The surface to picture is a stretch of helices and neighbouring loops on a HAMP domain-containing protein from Methanospirillum, where hydrophobic side chains lie among charged ones. That protein is our target, and the binder covering this surface is a nanobody of 113 residues.

Here is the target: MNQEGDVNRLLGEVNSLAAHISEGRLFERLDISVYEGLDREIREEINALINAALLPYQFMAEKIRVISTGEIPDRIEEEFSGAFEDTRNNLNQCIDAINLLVSDGLLLTKAMEDGRLDIRTDAGRHQASSVQSSRALIVLLMR

And here is the starting nanobody: QVQLQESGGGLVQAGGSLRLSCAASGNTDGTKIMGWYRQAPGKEREFVAAITILGDTLYADSVKGRFTISRDNAKNTVYLQMNSLKPEDTAVYYCASLNSGYWGQGTQVTVSS

Predicted complex (target, then binder):
């Protein structure tokens, strides 16, 4: 059934795929379309192994890439298992924290604009009051 | 076993749009992660896009912003909306079940200059 030549061909395909993965080409898979029987089944299982190992990482990395552009991605909704689920939860918590920081920053900007207007219309005393209000808001938002 | 059937390929001028469809039938337990690959003549198959059953998406850098993958879980169908097509997008496009390793027969997309 299995020939030494068939095993050598599979080994060559796996070695080539492994080299591409090590270069960061993470979505390539073994071609199963020209194989039948055990030759096909083995390649399907190898592809399933690669998917189990790499796809959760790829979905998480895309969220990190979105964050790196200054945007806030949606949370990851797809469930994972084991250590991947822990990482998913941690990443989702980071996304939540970023949303809170952006929301706090917008509130602070509005408070500064309101305080700045008051300072421009009243010299001295209202200037000190506006600074204290801004500091109080900053402390509140940082909590 | 999953059976995948692509449709919607054809000839389109550069800058145009095309929408591919992939209907999954048979044992659909293996359609959790679906996607598209493409193969130009004389080149290896390359990844284009993937989508999970809950709608998370991934795209190859060469198609980000131009292609959109989507799915209708009730119809067990995955779509690839291809906009701003370029001659280098010319390829046979294969629907794939990434979690089960099955492939469709492919549909030809040709983008003329």
């Amino acid at each position: 059934m299995n020939q030494e030549g068939d095993v050598n061909r599979l080994l060559g395909e796996v070695n080539s795929l492994a080299a591409h993965i090590s270069e960061g080409r993470l979505f390539e898979r073994l071609d199963i379309s020209v194989y039948e029987g055990l030759d096909r089944e083995i390649r399907e299982e190898i592809n399933a192994l690669i998917n189990a190992a790499l796809l959760p990482y790829q979905f998480m990395a895309e969220k990190i890439r979105v964050i790196s552009t200054g945007e806030i991605p949606d949370r990851i909704e797809e469930e994972f298992s084991g250590a991947f689920e822990d990482t998913r939860n941690n990443l989702n918590q980071c996304i939540d924290a970023i949303n809170l920081l952006v929301s706090d920053g917008l509130l602070l900007t509005k408070a500064m604009e309101d305080g700045r207007l008051d300072i421009r219309t009243d010299a001295g005393r209202h200037q000190a009051s506006s600074v204290q209000s801004s500091r109080a808001l900053i402390v509140l938002l940082m909590r | 076993q999953v059976q995948l059937q692509e449709s919607g390929g054809g000839l389109v001028q550069a800058g145009g749009s095309l929408r591919l469809s992939c209907a999954a039938s048979g044992n659909t337990d293996g359609t959790k992660i679906m996607g598209w690959y493409r193969q130009a003549p004389g080149k290896e198959r390359e990844f284009v896009a993937a989508i999970t059953i809950l709608g998370d998406t991934l795209y190859a850098d060469s198609v980000k912003g131009r292609f959109t993958i989507s799915r209708d879980n009730a119809k067990n169908t995955v779509y690839l909306q291809m906009n701003s097509l370029k001659p280098e997008d010319t390829a046979v496009y294969y629907c794939a079940s990434l979690n089960s390793g099955y492939w469709g027969q492919g549909t030809q997309v040709t983008v003329s200059s």

Every structure and outcome you will meet is computed, with nothing measured at the bench. Numbering runs sequentially along each chain, without an antibody scheme. Each candidate is made from the best design so far, which we call the baseline, and is compared with it.

We begin with T28S and L54G together, and the predicted association with the target is on par with the baseline. Binder position 28, in CDR1, has no lasting contact either way. In CDR2, glycine gives up the leucine's packing against target E77 and E78 but keeps the backbone hydrogen bond to E78. Binder K32, T52 and D56 also lose contacts with that glutamate, while D56 gains a salt bridge to target K63, which may compensate. Neither swap is kept.

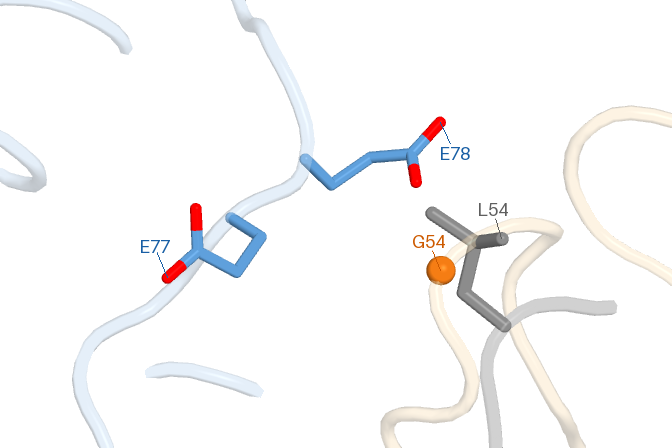
L54G beside target E77 and E78, with the old side chain in gray, the new residue in orange and target residues in blue. The close-ups each come from a single predicted structure, whose polar contacts are dashed; the text counts only contacts that most of the models share.

For L54Q, predicted binding is higher. Like leucine, glutamine lies against target E77 and E78 and bonds to E78 through its backbone, so the contacts don't explain the gain. A polar amide may simply be more comfortable beside those acidic side chains. L54Q joins the baseline.

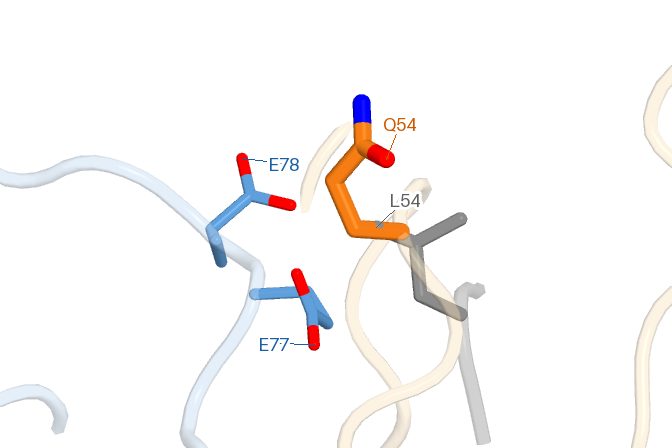
L54Q beside target E77 and E78.

For the L58N candidate, the modelled affinity declines sharply. Binder L58, in CDR2, nestles among target F27, Q58, F59 and E62, and with asparagine there is no reliable placement of the nanobody. In this pose, the aromatic rings probably need a hydrophobic partner. We keep leucine.

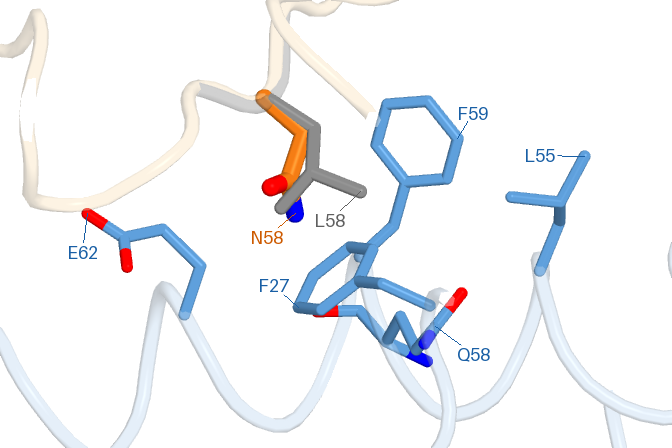
L58N overlaid on the baseline pose, with target F27, L55, Q58, F59 and E62.

Next is L58Q, and the prediction is a severe impairment. Glutamine reaches farther than asparagine, yet again no dependable complex emerges. Extra length apparently cannot make an amide replace leucine against target F27 and F59, and the baseline stands.

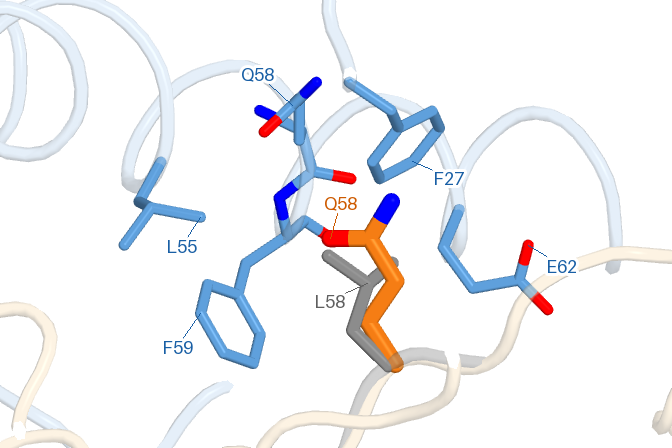
L58Q overlaid on the baseline pose, with target F27, L55, Q58, F59 and E62.

When you put T57Y into CDR2, the expected affinity falls steeply. The threonine only grazes target F59, and the tyrosine candidate has no trustworthy pose to inspect. Perhaps the large ring crowds the interface or distorts the loop. We discard it.

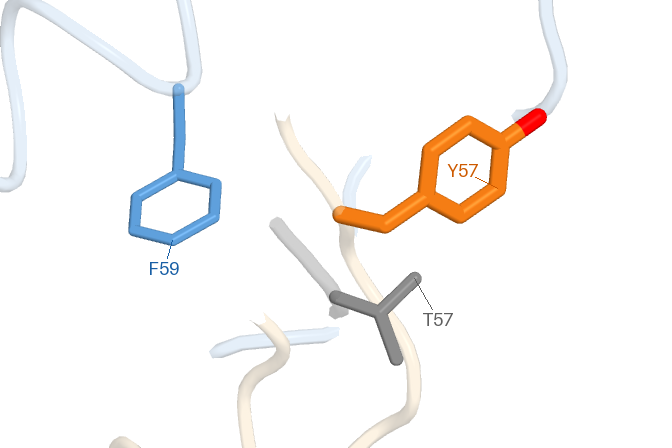
T57Y near target F59.

I53T, also in CDR2, is predicted to make the nanobody bind much as before. Isoleucine hardly reaches target E78, whereas threonine hydrogen-bonds to it through both backbone and side chain. Meanwhile binder T52 loses its own bond to E78, which may offset the gain. The baseline is unchanged.

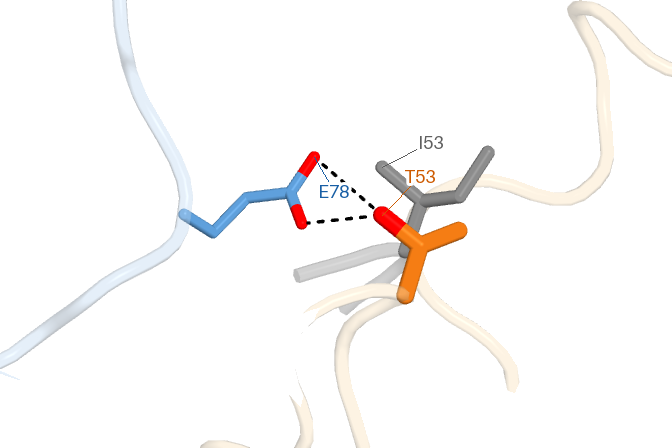
I53T next to target E78.

With D56S, the computed association is less favorable than the baseline's. This CDR2 aspartate rests against target F59 and I76 and hydrogen-bonds to the backbone of target E77 and E78, despite the nearby negative charge. Serine keeps F59 and bonds to E78, but loses I76 and those backbone bonds, and binder Q54 loses its bond to E78. That grip seems worth more than relief from repulsion, so aspartate stays.

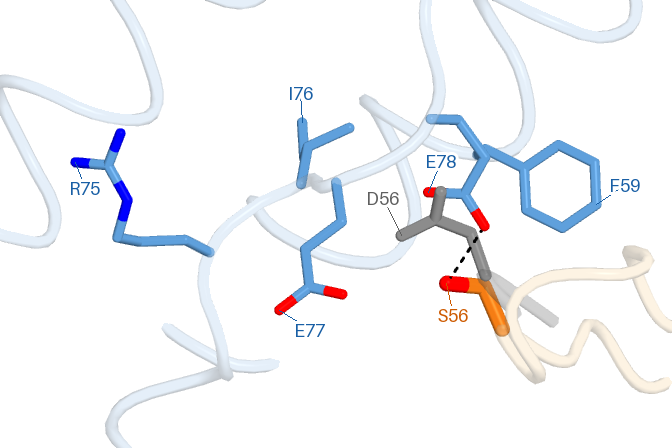
D56S with target F59 and the stretch from R75 to E78.

For T57V, predicted binding is steady. Valine has nearly threonine's shape and brushes target F59 just as lightly. Taken with the tyrosine result, this suggests that size matters more here than the hydroxyl. We stay with threonine.

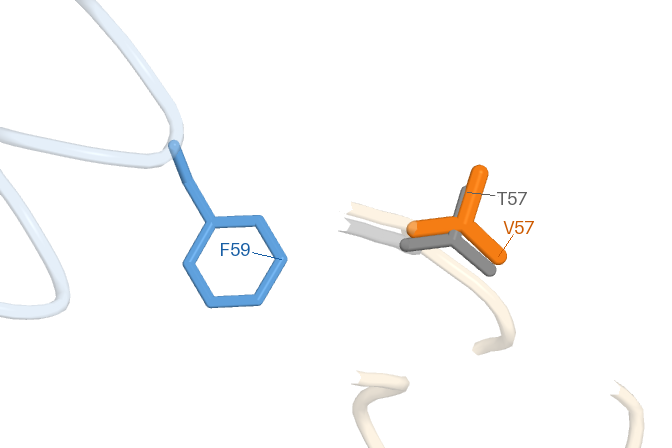
T57V near target F59.

For the I53S candidate, the modelled affinity improves. Where isoleucine made only glancing contact, serine hydrogen-bonds to target E78 through backbone and side chain, and binder T52 gives up its bond. Threonine made the same exchange without benefit, so those bonds alone can't be the explanation. Serine's smaller, unbranched shape may fit more easily. We carry I53S forward alongside L54Q.

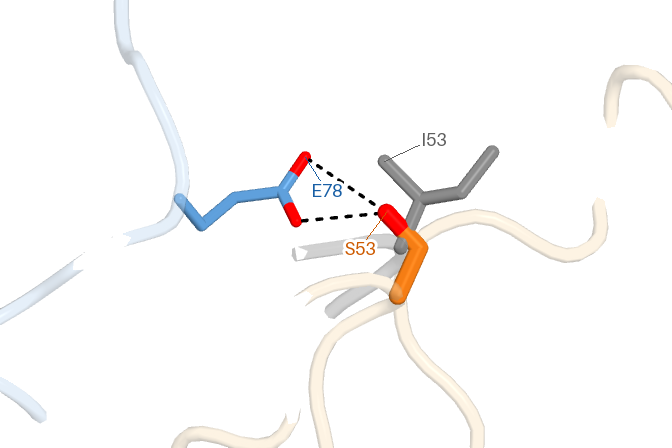
I53S next to target E78.

Now L58N is tried on this updated baseline, and the forecast is a large impairment. This time we can see a pose. Asparagine touches target Q58 and F59 and bonds to the backbone of Q58, but loses leucine's contacts with target F27 and E62. Binder Y102 also leaves target E44. The new bond seems poor payment for the lost packing, and the swap is dropped.

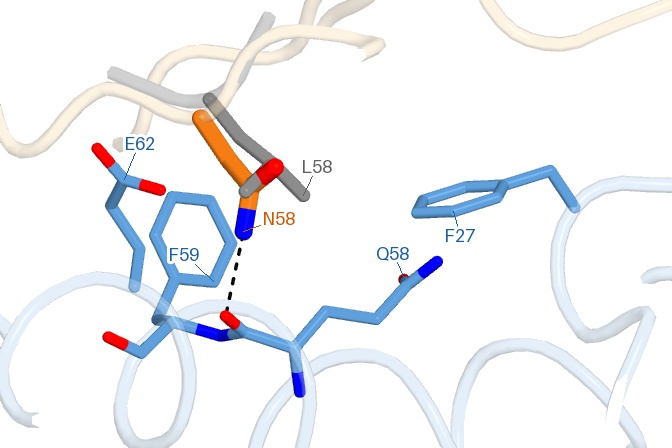
L58N among target F27, Q58, F59 and E62.

Put T52H into CDR2, and the predicted affinity falls a long way. Threonine sits against both target F59 and E78, and with histidine the complex can't be placed with any certainty. The likely reading is that this space is too tight for a ring. Threonine remains.

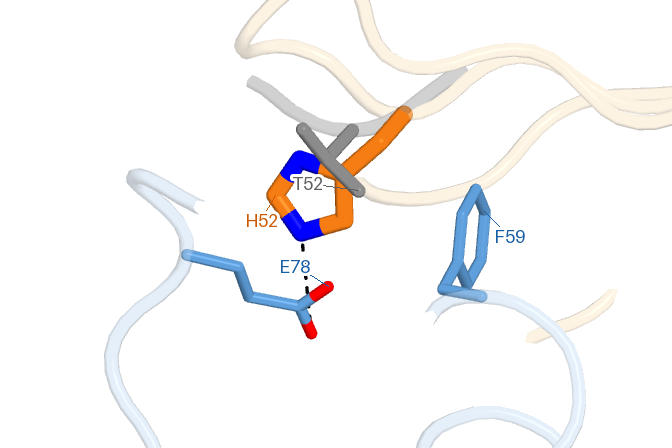
T52H with target F59 and E78.

D56L is expected to make the nanobody bind worse. Leucine retains target F59 but loses aspartate's packing against target I76 and E77, and its side chain cannot bond to the backbone there. Binder T52 and Q54 gain hydrogen bonds to target E78, while binder K32 loses its packing and salt bridge and S53 its backbone bond. As with serine, removing the carboxylate appears to unsettle the hold on this loop. We keep aspartate.

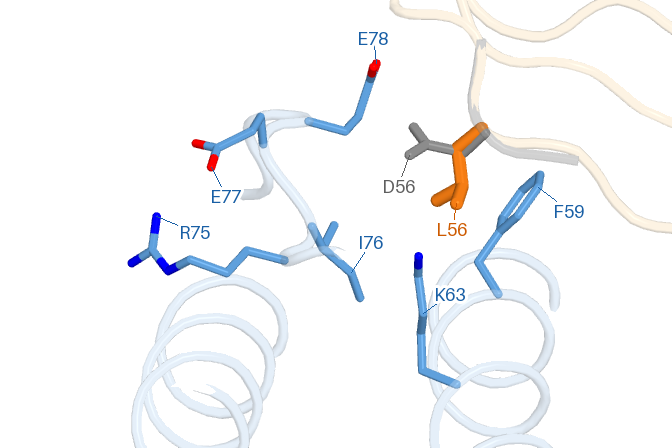
D56L with target F59, K63 and the stretch from R75 to E78.

For the candidate carrying L58N and L98N, the predicted association is favored over the baseline. The pose shifts. Binder N58 leaves target F27 and Q58, lies against F59, E62 and K63, and hydrogen-bonds to K63 and the backbone of F59. In CDR3, N98 still touches target L55, but trades leucine's backbone bond to target N51 for a backbone-to-backbone bond with A52. Binder I33 moves from target L55 to P56 and F80. Binder K32 also reaches F80 while losing its salt bridge to target E78, and binder Y37 loses its bond to the backbone of target F27.

Remember that L58N alone fared far worse on this very baseline. Adding L98N reverses that, plausibly by allowing a pose in which the amide at position 58 finds partners. We haven't seen L98N alone, so we can't say it helps by itself. Both swaps enter the baseline.

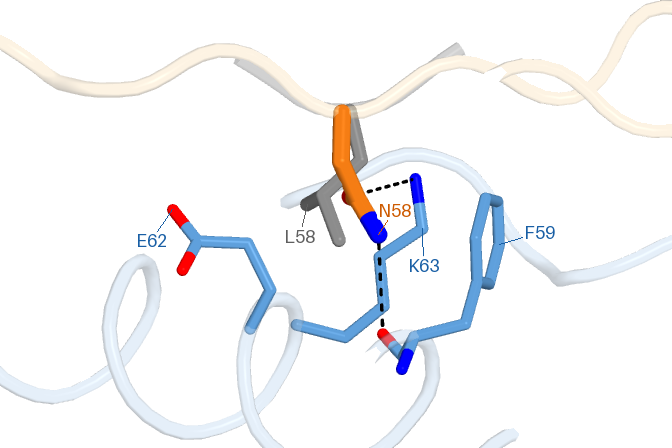
L58N with target F59, E62 and K63, the earlier binder overlaid on the candidate's pose.

For S53A, computed binding is about level. Alanine keeps the backbone bond to target E78 and loses the side-chain bond, which supports the idea that smallness counts for more here than the hydroxyl. Serine stays.

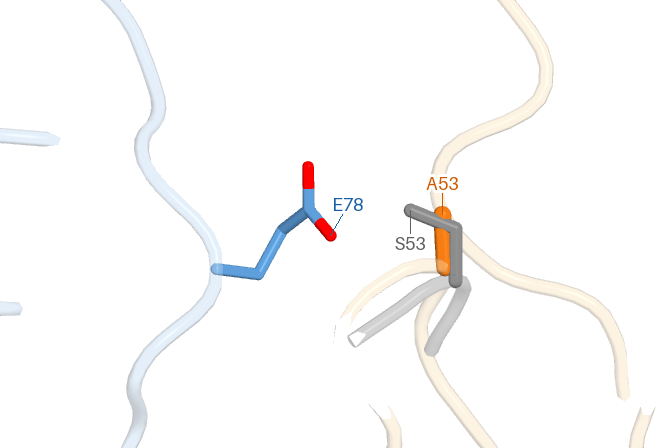
S53A next to target E78.

With A96I in CDR3, the modelled affinity holds steady. Alanine scarcely meets target L55, while isoleucine presses against both N51 and L55, and binder I33 regains its contact with L55. The added packing brings no evident benefit, for reasons the contacts don't reveal. We keep alanine.

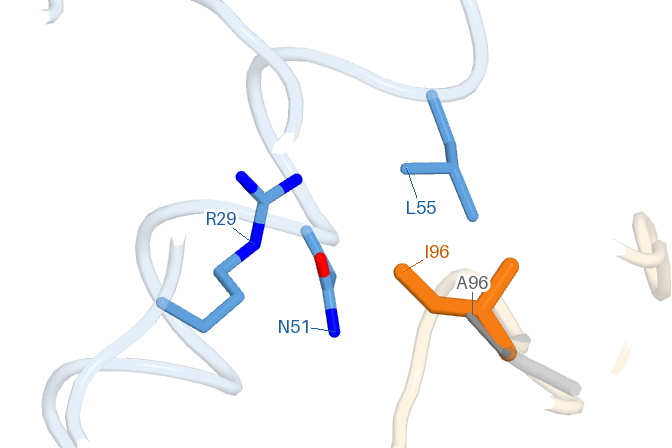
A96I with target R29, N51 and L55.

Take N58P together with Y102F, and the prediction is a heavy loss. Proline still touches target F59 and E62, but loses asparagine's hydrogen bonds and its packing against target K63. Binder A50 leaves F59, and binder D56 loses target I76 and its bond to the E77 backbone, though it gains a salt bridge to K63. In CDR3, phenylalanine meets target I32 just as tyrosine did. Suspicion falls on the proline, but these swaps aren't tested separately. Neither is kept.

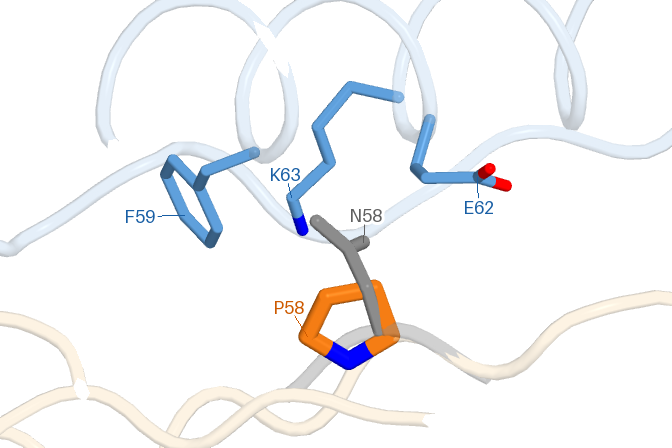
N58P with target F59, E62 and K63.

When you put Y102L into the binder, the expected affinity holds. Tyrosine leans on target I32, and leucine settles against target E44 instead. The position seems able to change partners without needing a ring, and the baseline stands.

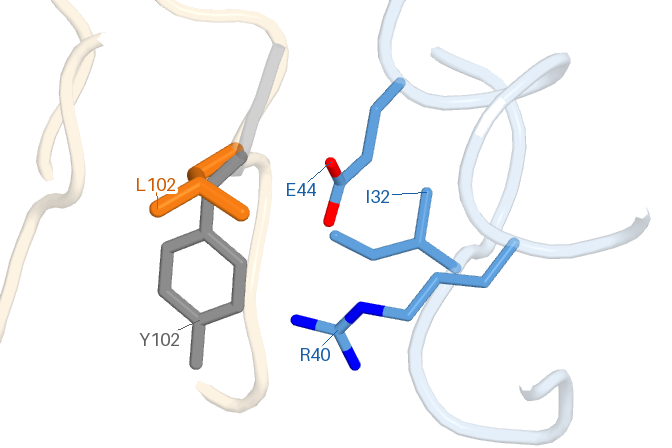
Y102L with target I32, R40 and E44.

So the best design overall carries I53S, L54Q, L58N and L98N. It is predicted to bind far better than the starting nanobody, and its interface is modelled with confidence.

Here is its sequence: QVQLQESGGGLVQAGGSLRLSCAASGNTDGTKIMGWYRQAPGKEREFVAAITSQGDTNYADSVKGRFTISRDNAKNTVYLQMNSLKPEDTAVYYCASNNSGYWGQGTQVTVSS

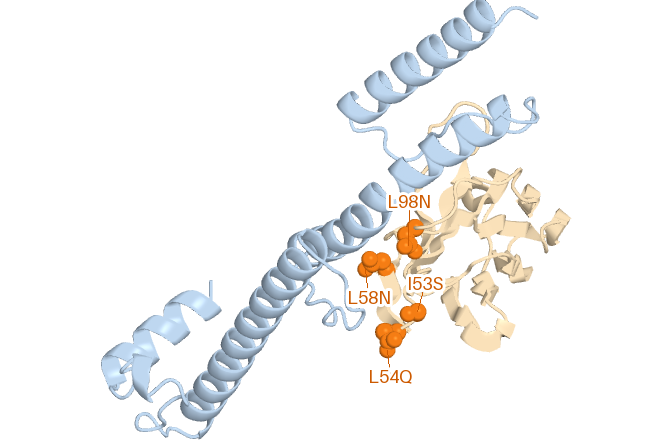
The whole final complex, with the target in pale blue, the binder in pale orange and the side chains that differ from the start as orange spheres.

What does this target want from a binder? The predictions favor a CDR2 that fits closely against target F59 and the loop from I76 to E78. On the binder, that means a compact threonine at 52, a small serine or alanine at 53, glutamine at 54, and aspartate at 56 to hold the target's backbone. Around these, the framework aromatics Y37, F47 and W103 cover target F27, and CDR1's K32 and I33 cover target F80, although no swap tests those residues.

Binder positions 58 and 98 are best chosen together. With leucine at 98, the predictions favor leucine at 58, but they prefer asparagine at both, engaging the target's helical surface at A52, F59 and K63. Positions 96 and 102 look more forgiving. What they advise against is a bulky ring at 52 or 57, serine or leucine at 56, an amide at 58 without its partner at 98, and probably proline at 58.